Interviewer: The target is the SH3 domain-binding glutamic acid-rich-like protein from Chrysomelidae, possibly one domain of it: MVIEVYISLICGNTEIKSRQQRILSILDSKSIKYKIVDISGENNEESKRFMHENATEKGGTMSDPDPKFPLPPQFFNDGSYCGDYNSFDEANELGELKKFLRIEDKAFVEMETGMANKEIEVE

The starting binder is a nanobody: EVQLLESGGGEVQPGGSLRLSCAASGFNIFPFDLSWYRQAPGKQREWVSTITSNGDTYYAESVKGRFTISRDNAKNTLYLQMSSLRAEDTAVYYCARNWLVYYGGRPIPETVWGQGTLVTVKP

Where do they meet?

Designer: With each chain numbered sequentially, the binder's CDR1 loop lies against target strand residues K35 and V37 and helix residues E46, S47 and F50. CDR3 reaches target V2, D28, S31 and the stretch from K33 to I36. All structures and outcomes here are computed, and none has been tested experimentally.

Interviewer: What does W99K do in CDR3?

Designer: Binder W99 rests against target V2 and K35. With lysine, predicted affinity is lower, and the start remains the running best. The model finds no reliable pose. A plausible cause is repulsion between the new positive charge and target K35.

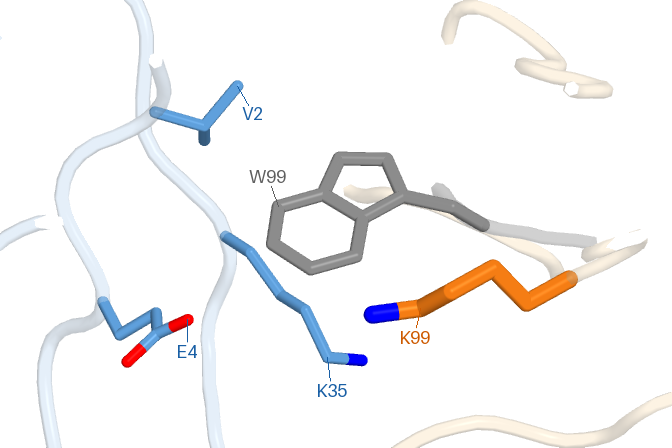
W99K is overlaid on the earlier pose, with the old side chain gray, the new one orange, and target V2, E4 and K35 blue. Each close-up shows one of several predicted models, with close polar atoms joined by dashes; the discussion ignores those that don't recur across predictions.

Interviewer: And F32W, in CDR1?

Designer: Binder F32 touches target K35. Predicted affinity is about the same, so the replacement is not kept. Tryptophan touches target V2 as well as K35, while binder N28 gains hydrogen bonds to target D78 and binder P31 meets target E4. Extra contacts do not necessarily improve a design.

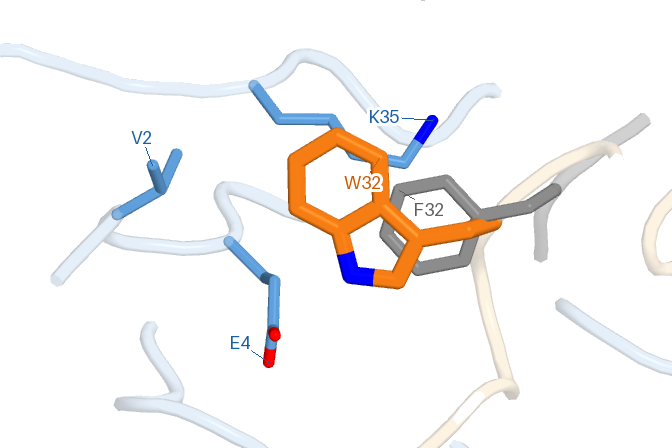
F32W is shown with target V2, E4 and K35.

Interviewer: What about F32Y?

Designer: This adds a hydroxyl to the ring lying against target K35. It brings a predicted gain and becomes the running best. Tyrosine keeps that packing and hydrogen bonds to target E4, although binder V101 loses contact with target K33. The hydroxyl probably helps by giving the E4 carboxylate a well-placed donor.

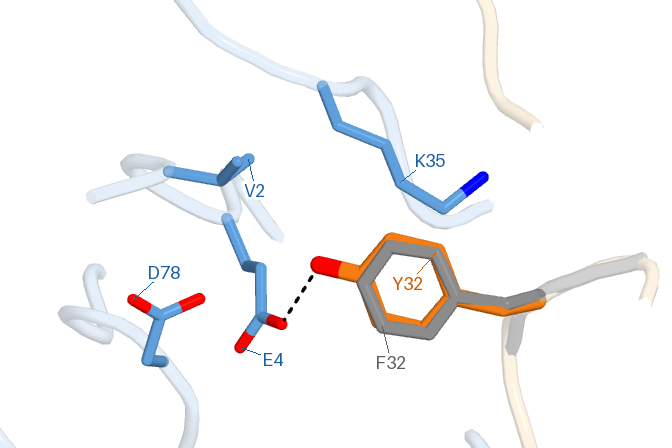
F32Y is shown with target V2, E4, K35 and D78, with the old binder overlaid on the new pose.

Interviewer: How does Y32Q compare?

Designer: It replaces the tyrosine that engages target E4 and K35. The variant is less likely to bind, by the model, so tyrosine stays. Glutamine hydrogen bonds to K35, but the E4 bond and ring packing disappear and the pose shifts. New bonds from binder N28 to target D78 apparently cannot make up for them.

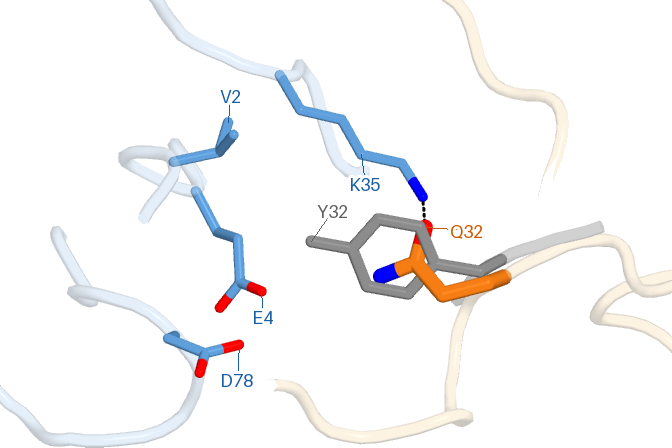
Y32Q appears beside target V2, E4, K35 and D78.

Interviewer: What happens with G104A in CDR3?

Designer: Binder G104 only grazes target D28. The prediction is essentially unchanged, and glycine stays. Alanine brushes target D28 and S31, probably too lightly for its methyl group to matter.

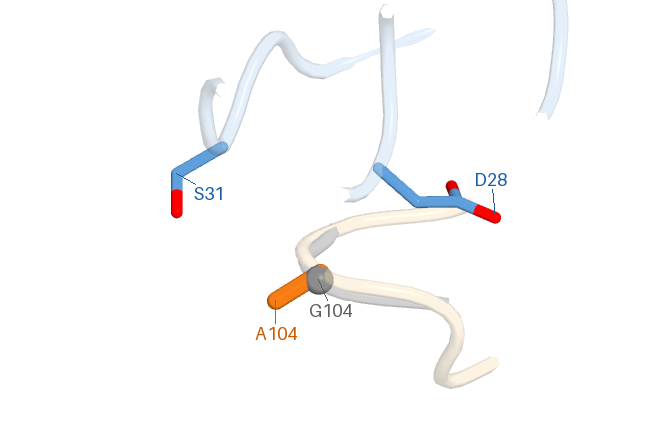
G104A is drawn with target D28 and S31.

Interviewer: And P31D/G105N together?

Designer: In the running best, binder P31 sits against target V37 and its backbone hydrogen bonds to target K35. The backbone of binder G105 bonds to target D28. The pair gives a large predicted loss and is dropped, with no dependable pose to inspect. Aspartate may be poorly suited to the nonpolar V37, and asparagine may disturb a loop shape that glycine allows, but their effects cannot be separated.

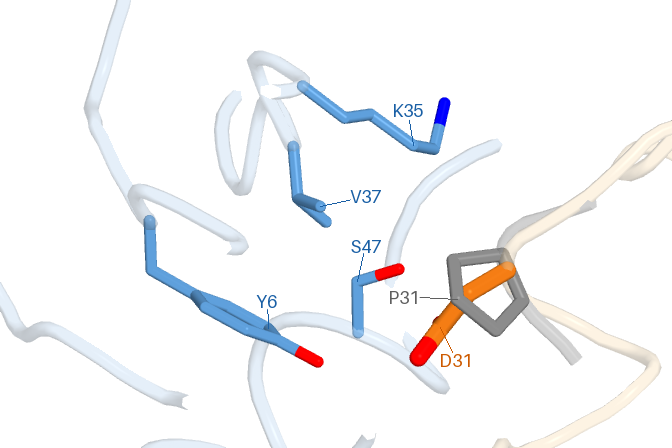
P31D is overlaid on the earlier pose near target Y6, K35, V37 and S47.

Interviewer: What does N28T do?

Designer: Binder N28, in CDR1, lies just within reach of target F50 and G79. Predicted affinity is lower with threonine, so asparagine stays. Threonine settles against G79 and other contacts rearrange: binder P31 meets target E4 but loses its backbone bond to target K35. Branching close to the backbone may nudge the loop out of position.

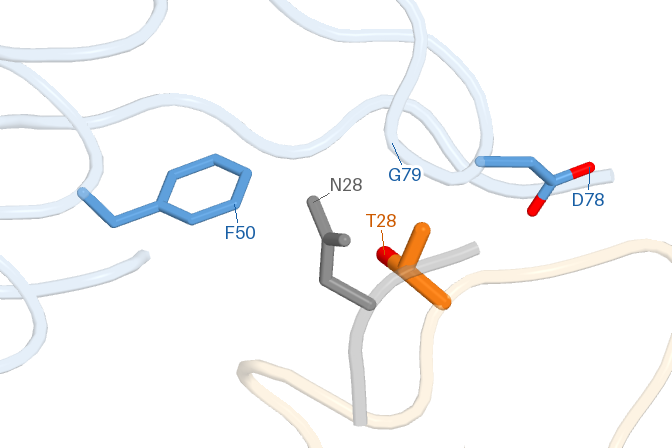
N28T is shown with target F50, D78 and G79.

Interviewer: How about T111I?

Designer: Binder T111, in CDR3, has no lasting contact with the target. The variant is about as likely to bind, by the model, and is set aside. Isoleucine finds no steady partner either, which probably explains the indifference.

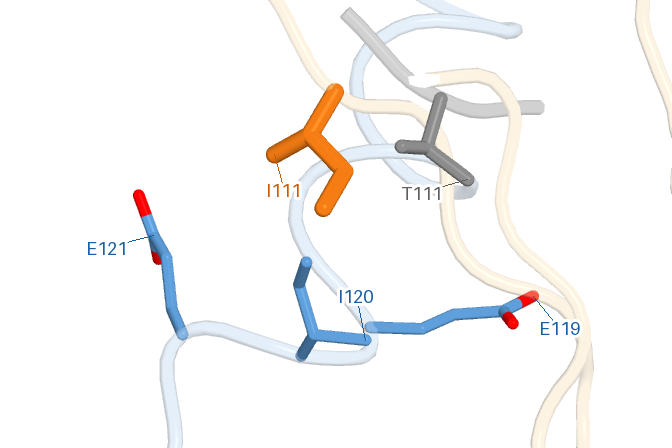
T111I is drawn with target E119, I120 and E121.

Interviewer: And F30V, in CDR1?

Designer: Binder F30 lies on target helix residues E46, S47 and F50. Predicted affinity holds about level, so the running best is unchanged. Valine keeps E46 and F50 but loses S47. Binder N28 now rests on target F50, while binder framework residue N73 stops packing against target E46. These changes may roughly cancel.

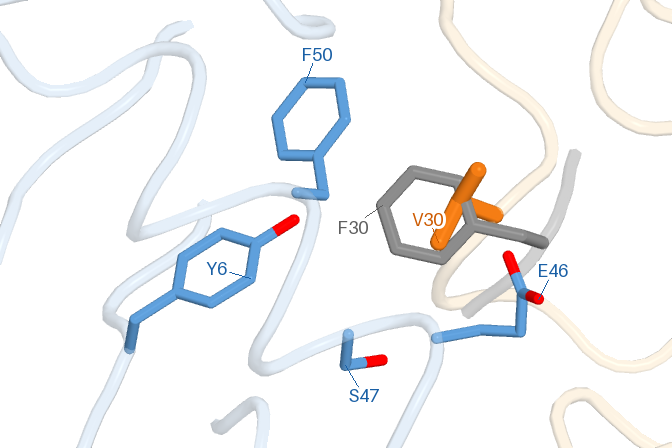
F30V appears with target Y6, E46, S47 and F50.

Interviewer: What comes of N54G/W99N?

Designer: Binder N54, in CDR2, touches target N43, and binder W99 lies against target V2 and K35. Predicted affinity is higher, and both replacements join F32Y in the running best. G54 makes no steady contact, N99 hydrogen bonds to target K35, and binder V101 regains target K33. A neutral acceptor may suit K35, which would also fit the predicted loss with lysine at binder position 99. Still, neither replacement appears alone, so neither can take the credit.

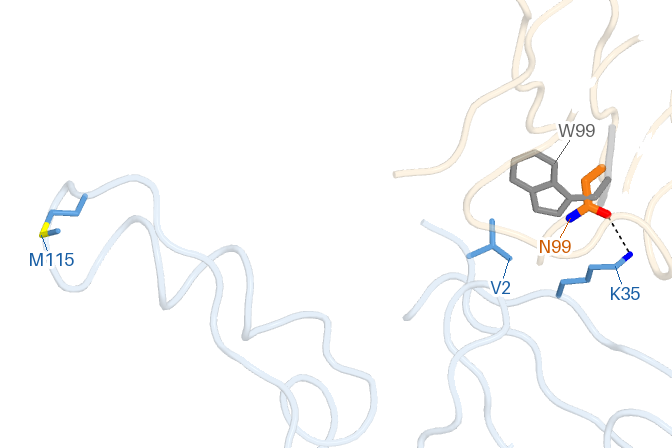
W99N is shown with target V2, K35 and M115.

Interviewer: What about V101D/Y102I in CDR3?

Designer: Binder V101 touches target K33. Binder Y102 pairs backbone to backbone with target Y34 and lies against Y34 and I36. This variant is far less likely to bind, by the model, and is not kept. No trustworthy pose emerges. Losing the ring may undermine the pairing along the target strand, or aspartate may be costly to bury even near a lysine. Either or both could be responsible.

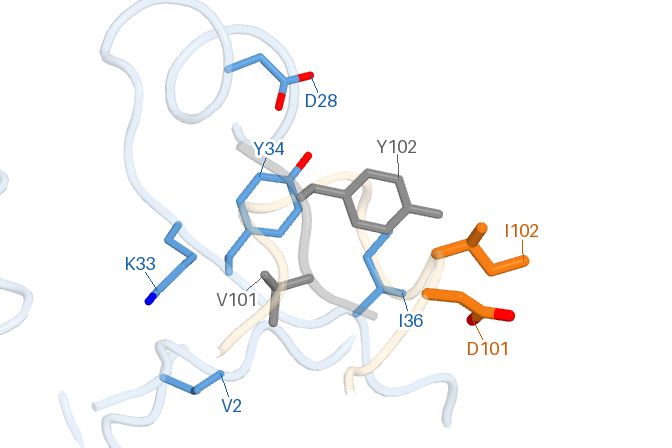
V101D/Y102I is overlaid on the earlier pose with target V2, D28, K33, Y34 and I36.

Interviewer: What does F30V do with N54G/W99N present?

Designer: Binder F30 still touches target E46, S47 and F50. Here the replacement gives a large predicted gain and enters the running best. As before, valine contacts E46 and F50, and binder N28 gains target F50. Binder N73 loses both its packing and its hydrogen bond to target E46. These contacts do not explain the size of the gain, but the two F30V variants suggest that its value depends on binder position 54, 99 or both.

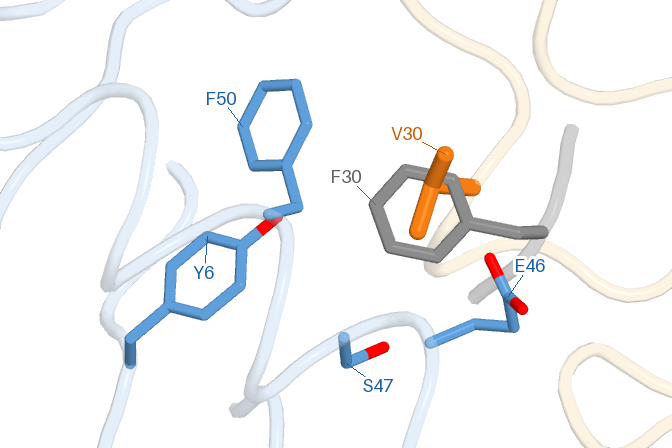
F30V is drawn beside target Y6, E46, S47 and F50.

Interviewer: And G104Y?

Designer: Binder G104 again has only a glancing contact with target D28. There is no clear predicted gain or loss, so glycine stays. Tyrosine spreads over target S29, K30 and S31 and hydrogen bonds to the S31 backbone, while binder Y103 gains target I32. However, binder G105 loses its backbone bond to target D28, which may offset those additions.

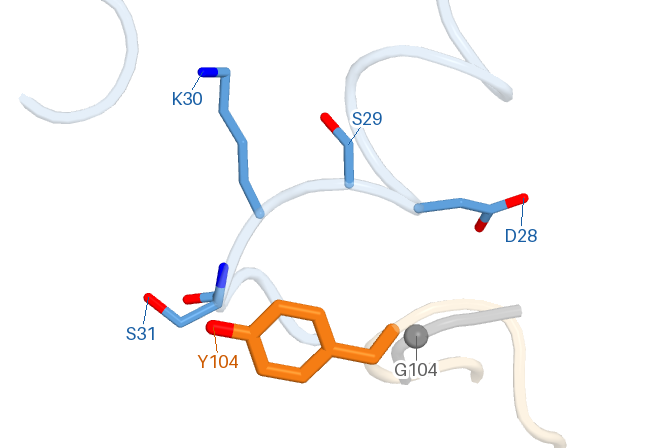
G104Y appears with target D28, S29, K30 and S31.

Interviewer: How does F27Y fare?

Designer: Binder F27, in CDR1, rests against target D78. Predicted affinity hardly moves, and the replacement is left out. Tyrosine makes the same contact, and its hydroxyl seems to find no partner.

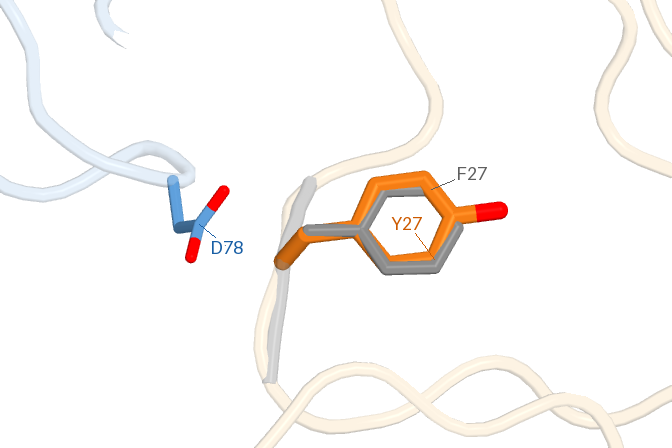
F27Y is shown beside target D78.

Interviewer: What about Y32E?

Designer: Binder Y32 hydrogen bonds to target E4 and lies against both E4 and K35. Predicted affinity is much lower with glutamate, so tyrosine stays. The model cannot place this variant with confidence. Glutamate removes the ring and the donor and brings a negative charge toward target E4, which probably outweighs any attraction to K35.

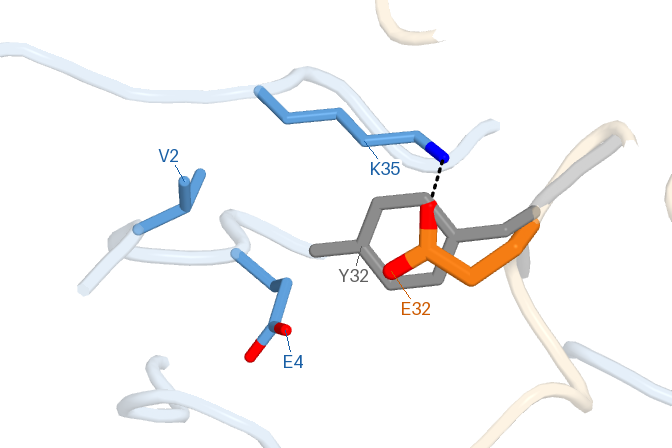
Y32E is drawn with target V2, E4 and K35.

Interviewer: Which design ranks highest overall?

Designer: The one carrying F30V/F32Y/N54G/W99N. Its predicted affinity is far higher than the start's, and its interface is modelled with confidence. Its sequence is: EVQLLESGGGEVQPGGSLRLSCAASGFNIVPYDLSWYRQAPGKQREWVSTITSGGDTYYAESVKGRFTISRDNAKNTLYLQMSSLRAEDTAVYYCARNNLVYYGGRPIPETVWGQGTLVTVKP

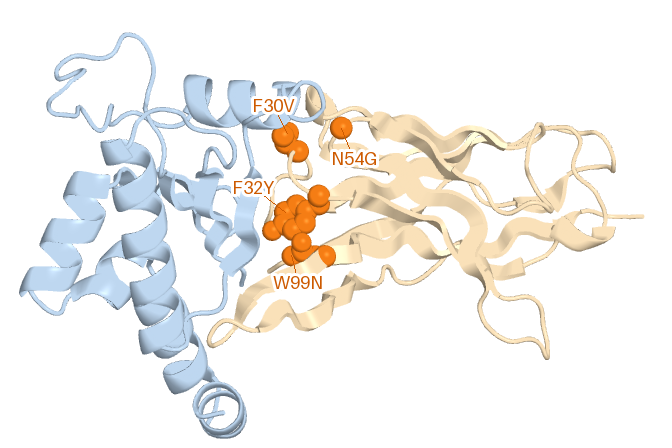
The final complex shows the target in pale blue and the binder in pale orange, with side chains that differ from the start as orange spheres.

Interviewer: What does this target want from a binder?

Designer: The predictions favor tyrosine at binder position 32, with a ring for target K35 and a hydroxyl for target E4. They favor glycine at 54 together with asparagine at 99, which offers K35 a neutral hydrogen bond partner. Alongside that pair, they prefer a compact valine at 30 against target E46 and F50.

They also favor keeping binder N28 near target F50, P31 on target V37, V101 on target V2 and K33, Y102 along target Y34 and I36, and G105 by target D28, though the evidence for all but N28 comes from paired replacements. Binder Y103 contacts target S31 and K33, and binder E110 forms a salt bridge with K33, but neither is varied.

On the binder, the predictions argue against lysine at 99, glutamine or glutamate at 32, threonine at 28, and the pairs P31D/G105N and V101D/Y102I. The larger side chains tried at 27, 104 and 111 bring no clear predicted benefit.